The target is an Hpt domain-containing protein from Acidobacteriota.

Target sequence: MDVRMNTPPVDPEVLEMLETLQEPGEPDILVELLTLFLRDTPERLRELTVEPLPVPTAARVAHTVKGSAGNIGASRLQQLAGDLEHACRPDRQDEARAALPTLVAALSAEYARVAQHLQLVIVARGGGAASSTH

Starting minibinder sequence: SRLARIVRTILSLMRQIREAFLALMRARAEGDPEAAPGAKEDIEHLLDQLEVWLRLFRAARRPRRRRRRRDDDDDA

In silico complex, binder last:
Amino acid sequence: MDVRMNTPPVDPEVLEMLETLQEPGEPDILVELLTLFLRDTPERLRELTVEPLPVPTAARVAHTVKGSAGNIGASRLQQLAGDLEHACRPDRQDEARAALPTLVAALSAEYARVAQHLQLVIVARGGGAASSTH
Amino acid sequence: SRLARIVRTILSLMRQIREAFLALMRARAEGDPEAAPGAKEDIEHLLDQLEVWLRLFRAARRPRRRRRRRDDDDDA
């Protein structure tokens, strides 16, 4: 089914590490982090749909998404955001213009893959299935 | 290490907050109140994230070597 998902969209070691820090009786801290990521990142990516897309806007969005993706271990998303940011350097304006559509499409596709995965993680933790008796 | 990742994340969030604040101040200084229409919301989102990561930082410093002090009069 998911050949494109051989490499997980989010580093499971990062998610596992965050799980070990959960304090008993407190709201699920991993769900809180992932919910914030899923709330904020689409707003940033929507800025890339402006026509024409200014290179400074693409650079700023790329920088922000690179940070957000890195914080939660979304390594491929982080890498693609870094590639977009690098392509937007001031000494590369003509090259950046040529590469922007491809890099934006790749970034958006990887976000969709990350988001789908994170929603499953949230459901598995917040859906109550694990608490229904075993 | 897990602590190193948490510290790196906190520093990254602080850098992003500073950048967002500077953008807001620049827009206001240029007399363009519409130049940063979502900047306050962006700062609030980053602060929400930072708060959770600070709780993670405190949890990662979990006091395994923390013992019962105050000891004694405990059990009142």

Nothing here comes from measurement; every structure and every effect on binding is a prediction.

## Step 1: Position 52

Each step edits the parent, the best design so far. The binder's Val52, on helix 2, rests against target Ile29 and Leu33. With phenylalanine in place of Val52, is predicted binding up, down, or flat?

Result: Down sharply, with no reliable bound arrangement. The ring is probably too bulky for this spot.

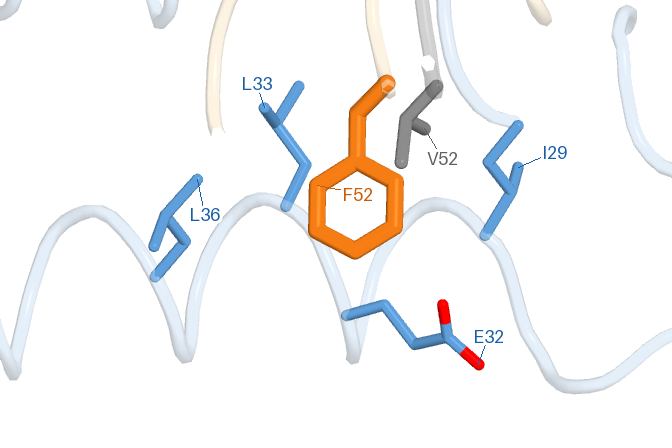
Phenylalanine (orange) in place of Val52 (gray), with target Ile29, Glu32, Leu33 and Leu36 in blue. Dashes in these pictures mark polar contacts in a single prediction; the text follows the consensus of the predictions, so the two can differ.

## Step 2: Position 38

The binder's Gly38, on helix 2, makes no consistent target contact. Does alanine in place of Gly38 strengthen predicted binding?

Result: No, it stays about the same, and the edit is not kept. Alanine also stays clear of the target, which may explain why its methyl group matters little.

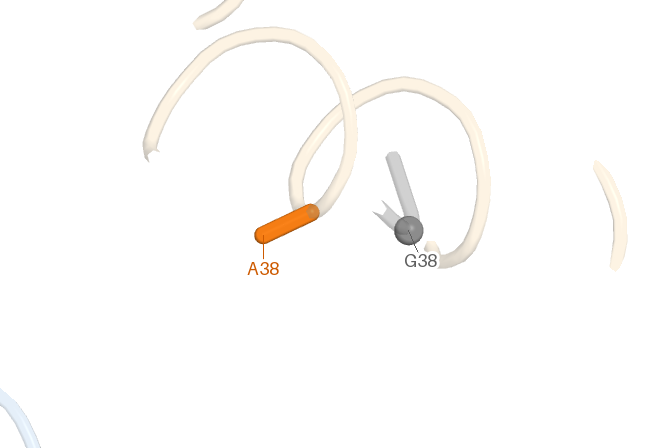
Alanine in place of Gly38, with no target residue near enough to show.

## Step 3: Position 9

On binder helix 1, Thr9 lies against target Asn71. Does leucine in place of Thr9 reduce predicted affinity?

Result: Yes, modelled affinity decreases. Leucine still touches Asn71, but a longer, greasy side chain may fit poorly against that polar amide.

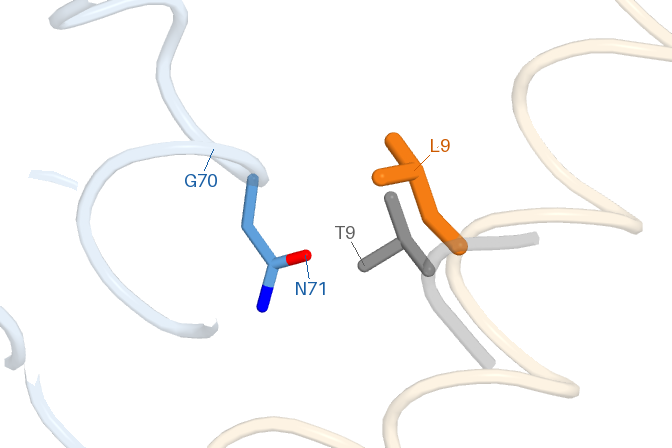
Leucine in place of Thr9, beside target Gly70 and Asn71.

## Step 4: Position 56

Leu56, on binder helix 2, sits among target Leu18, Leu21 and Ile29. Up, down, or flat: where does tyrosine in place of Leu56 send computed binding?

Result: Far down, and the binder's placement becomes uncertain. A likely cause is the cost of burying a hydroxyl group among nonpolar side chains.

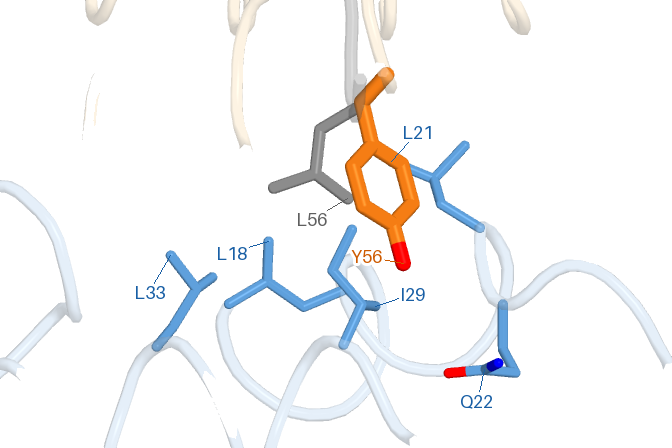
Tyrosine in place of Leu56, overlaid on the parent's pose, with target Leu18, Leu21, Gln22, Ile29 and Leu33.

## Step 5: Position 49

Gln49, on binder helix 2, leans on target Leu36. Does glycine in place of Gln49 strengthen modelled binding?

Result: No, it is about level, so Gln49 stays. Glycine only grazes Leu36, suggesting that this contact contributes little.

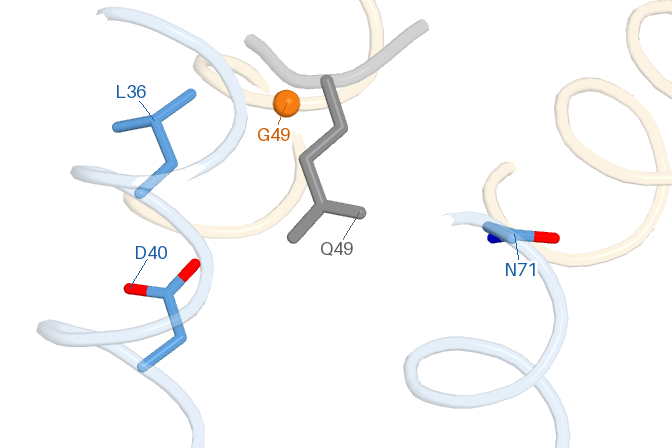
Glycine in place of Gln49, near target Leu36, Asp40 and Asn71.

## Step 6: Position 56 again

The parent's Leu56 contacts target Leu18, Leu21 and Ile29. Does arginine in place of Leu56 reduce predicted affinity?

Result: Yes, computed affinity falls steeply, and no dependable complex emerges. This hydrophobic patch probably cannot compensate for stripping water from a charged group.

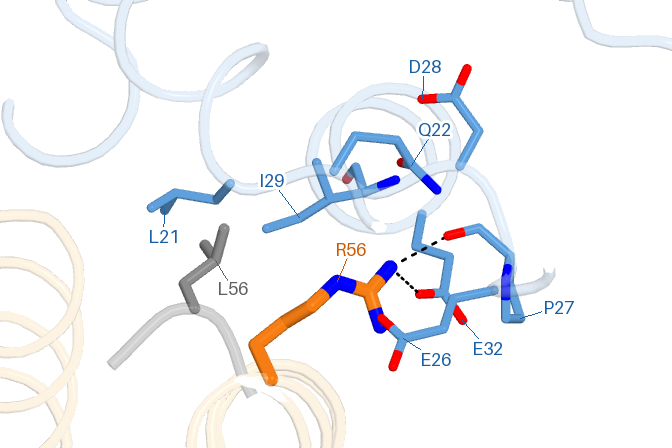
Arginine in place of Leu56, with target residues including Leu21, Asp28, Ile29 and Glu32.

## Step 7: Positions 53 and 59

On binder helix 2, Trp53 touches target Leu18, Leu33 and Asn71, while Ala59 touches target Leu21. With methionine in place of Trp53 and valine in place of Ala59, is predicted binding up, down, or flat?

Result: Down by a wide margin, without a trustworthy docking position. Losing the broad indole ring could be responsible, as could crowding by valine; the step does not separate them.

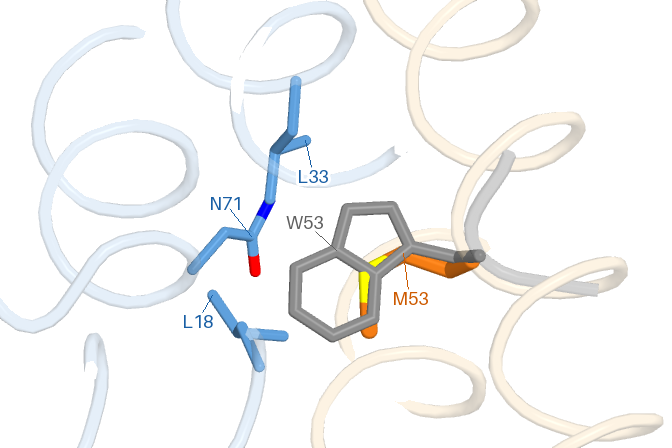
Methionine in place of Trp53, with target Leu18, Leu33 and Asn71.

## Step 8: Position 45

His45, on binder helix 2, lies against target Arg39 and hydrogen-bonds to target Asp40. Does glycine in place of His45 strengthen predicted binding?

Result: Yes, modelled binding strengthens, and Gly45 enters the parent. Glycine hardly reaches either residue. Elsewhere, binder Arg2 gains a hydrogen bond to target Thr20, and binder Ala60 meets target Leu21. Removing the ring may let the binder settle better, although its Asp42 now approaches the like-charged target Glu47.

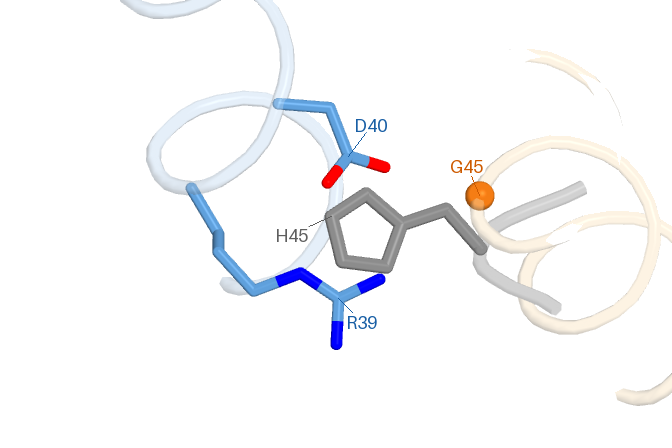
Glycine in place of His45, opposite target Arg39 and Asp40.

## Step 9: Position 42

Asp42, on binder helix 2, sits near target Glu47 and forms salt bridges with target Arg44 and Arg60. Does alanine in place of Asp42 reduce computed affinity?

Result: Yes, greatly, and the binder is no longer placed with confidence. Attraction to the arginines appears to outweigh any repulsion from the glutamate.

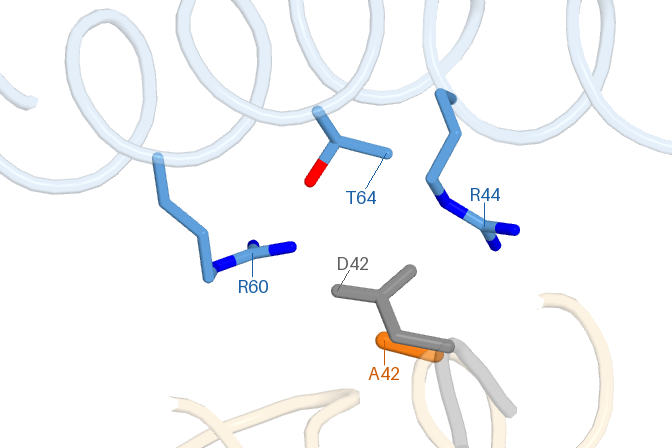
Alanine in place of Asp42, overlaid on the parent's pose, with target Arg44, Arg60 and Thr64.

## Step 10: Positions 16 and 55

Gln16, on binder helix 1, brushes target His63, Thr64 and Gly67. Arg55, on binder helix 2, touches target Ile29 and pairs with target Glu32. With methionine in place of Gln16 and glutamate in place of Arg55, is modelled binding up, down, or flat?

Result: Down heavily, leaving no convincing bound structure. Turning a salt bridge into a meeting of negative charges is a plausible cause, but the methionine may contribute.

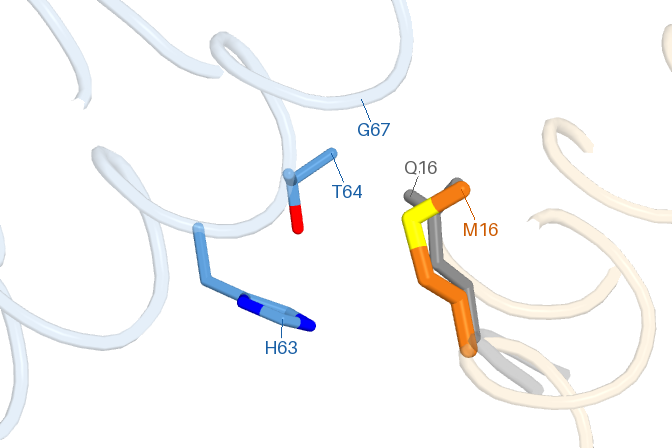
Methionine in place of Gln16, overlaid on the parent's pose, with target His63, Thr64 and Gly67.

## Step 11: Positions 2 and 13

On binder helix 1, Arg2 touches target Met17 and hydrogen-bonds to target Thr20, while Leu13 skims target Asn71. Do glutamine in place of Arg2 and phenylalanine in place of Leu13 strengthen predicted binding?

Result: No, it gets much weaker. Gln2 keeps the Met17 contact but loses the hydrogen bond, Phe13 presses on Asn71, and binder Leu56 loses target Leu18. Either edit might shift the binder away from the hydrophobic patch.

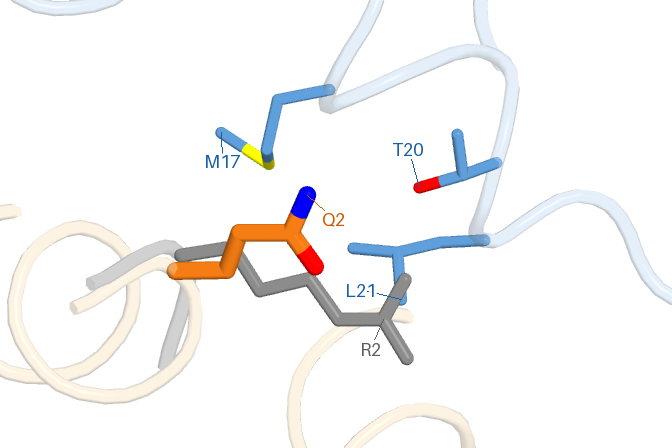
Glutamine in place of Arg2, with target Met17, Thr20 and Leu21.

## Step 12: Positions 5 and 56

Arg5, on binder helix 1, touches target Val14 and Met17 and hydrogen-bonds to the target backbone at Gly70. Binder Leu56 meets target Leu18, Leu21 and Ile29. Do tyrosine in place of Arg5 and phenylalanine in place of Leu56 reduce predicted affinity?

Result: No, computed affinity increases, and both edits are carried forward. Tyr5 keeps arginine's contacts and adds a hydrogen bond to the backbone of target Asn71. Phe56 keeps leucine's partners and reaches target Leu30 and Leu33, though binder Val52 loses target Ile29 and binder Ala60 loses target Leu21. Unlike tyrosine in step 4, phenylalanine brings no hydroxyl, which may suit this oily patch. Neither edit can be credited alone.

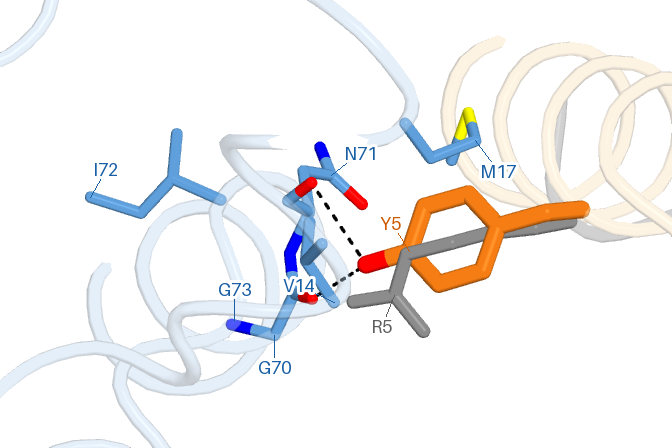
Tyrosine in place of Arg5, with target Val14, Met17 and Gly70 through Gly73.

## Step 13: Position 9 again

The parent's Thr9 still lies against target Asn71. Up, down, or flat: how does alanine in place of Thr9 affect predicted binding?

Result: Up, and Ala9 joins the parent. It touches Asn71 and hydrogen-bonds to it through its own backbone. Binder Tyr5 now also rests on Asn71, and binder Gln16 on target His63 and Thr64, although binder Glu19 loses a hydrogen bond to His63. Given leucine's result in step 3, a small side chain probably lets helix 1 approach more closely.

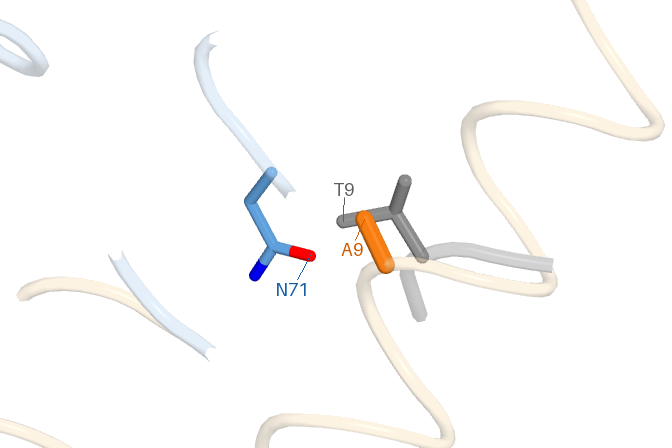
Alanine in place of Thr9, beside target Asn71.

## Step 14: Positions 49 and 52

Binder Gln49 touches target Leu36, and binder Val52 touches target Leu33. Do glutamate in place of Gln49 and isoleucine in place of Val52 strengthen computed binding?

Result: No, it gets far weaker, and the bound arrangement is uncertain. Since glycine is tolerated at position 49, losing glutamine is an unlikely cause. The new charge, extra bulk at position 52, or both could be responsible.

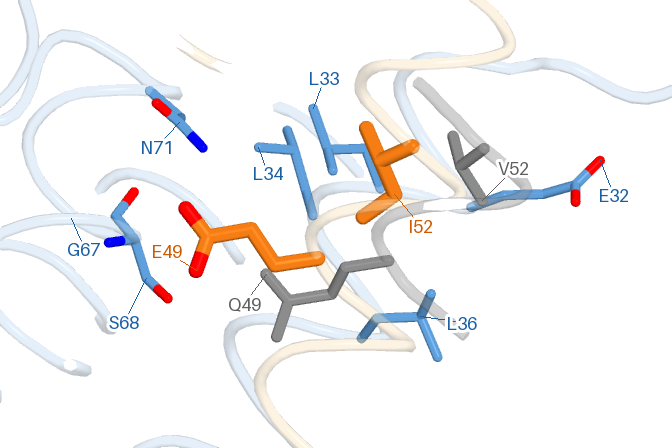
Glutamate in place of Gln49 and isoleucine in place of Val52, overlaid on the parent's pose, with target residues including Glu32, Leu33, Leu36 and Ser68.

## Step 15: Position 5

The parent's Tyr5 covers target Val14, Met17 and Asn71 and hydrogen-bonds to the target backbone at Gly70 and Asn71. Does asparagine in place of Tyr5 reduce modelled affinity?

Result: Yes, it decreases. Asparagine only brushes Met17, and binder Ala9 loses its hydrogen bond to Asn71. The side chain seems too short to span the site.

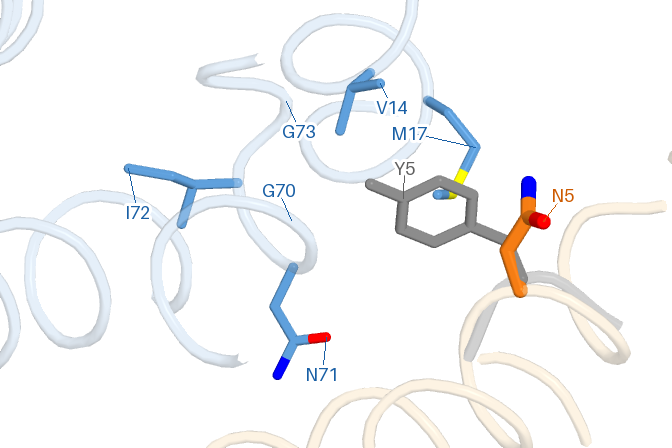
Asparagine in place of Tyr5, with target Val14, Met17 and Gly70 through Gly73.

## Step 16: Position 63

Pro63, in a binder loop beyond helix 2, has no lasting target contact. With arginine in place of Pro63, is predicted binding up, down, or flat?

Result: Flat, so the parent stands. Arg63 touches target Leu21 and hydrogen-bonds to the target backbone at Thr20 and Gln22, while binder Arg2 loses Leu21. Gains and losses may cancel.

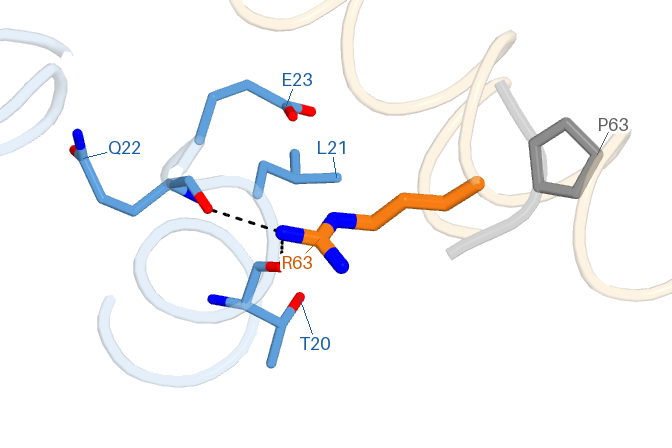
Arginine in place of Pro63, with target Thr20, Leu21, Gln22 and Glu23.

## Step 17: Position 20

Ala20, on binder helix 1, only just reaches target Arg60. Does valine in place of Ala20 strengthen predicted binding?

Result: No, it stays about the same, and Ala20 remains. Valine meets Arg60 more fully, and binder Gln49 gains a hydrogen bond to target Ser68. Binder Ala9 loses its bond to target Asn71, perhaps offsetting these gains.

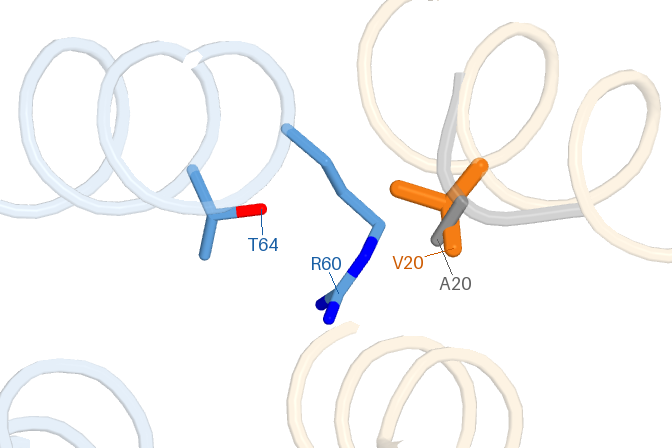
Valine in place of Ala20, with target Arg60 and Thr64.

## Step 18: Position 53

The parent's Trp53 spans target Leu18, Leu33 and Asn71. Does phenylalanine in place of Trp53 reduce computed affinity?

Result: Yes, it decreases. Phenylalanine keeps Leu33 and Asn71 but loses Leu18. Despite new polar contacts elsewhere, binder Ala9 loses its hydrogen bond and binder Gln16 draws back from target His63 and Thr64. The larger indole probably fills this site better.

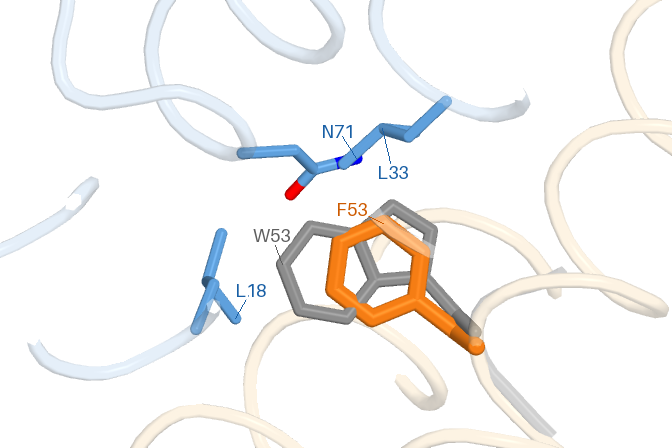
Phenylalanine in place of Trp53, with target Leu18, Leu33 and Asn71.

## What the predictions favor

The best design comes from step 13 and carries Tyr5, Ala9, Gly45 and Phe56. It is predicted to bind far better than the start, with a confidently modelled interface.

Final sequence: SRLAYIVRAILSLMRQIREAFLALMRARAEGDPEAAPGAKEDIEGLLDQLEVWLRFFRAARRPRRRRRRRDDDDDA

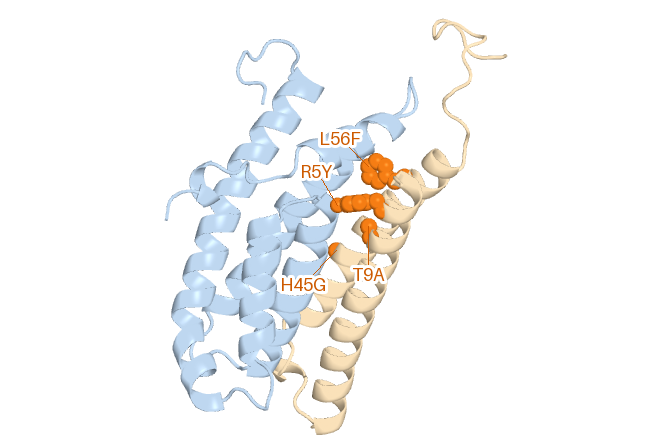
The final complex, with the target pale blue, the binder pale orange and side chains that differ from the start as orange spheres.

The predictions favor a hydrophobic face on binder helix 2, with Val52, Trp53 and Phe56 covering target Leu18, Leu21, Ile29 and Leu33. On binder helix 1, they favor tyrosine at position 5, long enough to join nonpolar packing to hydrogen bonds with the target backbone. Small residues do well at binder positions 9 and 45. Complementary charges complete the interface: binder Asp42, Asp48, Arg55 and Arg62 pair with target Arg60, Arg39, Glu32 and Glu23, respectively, though only Asp42 is tested alone.

In the binder, the predictions argue against a hydroxyl or positive charge at position 56, a ring at 52, leucine at 9, smaller side chains at 5 or 53, and removing the acid at 42. The paired edits that replace Arg2, or put glutamate at 49 or 55, also fare badly, although the blame cannot be assigned to one edit.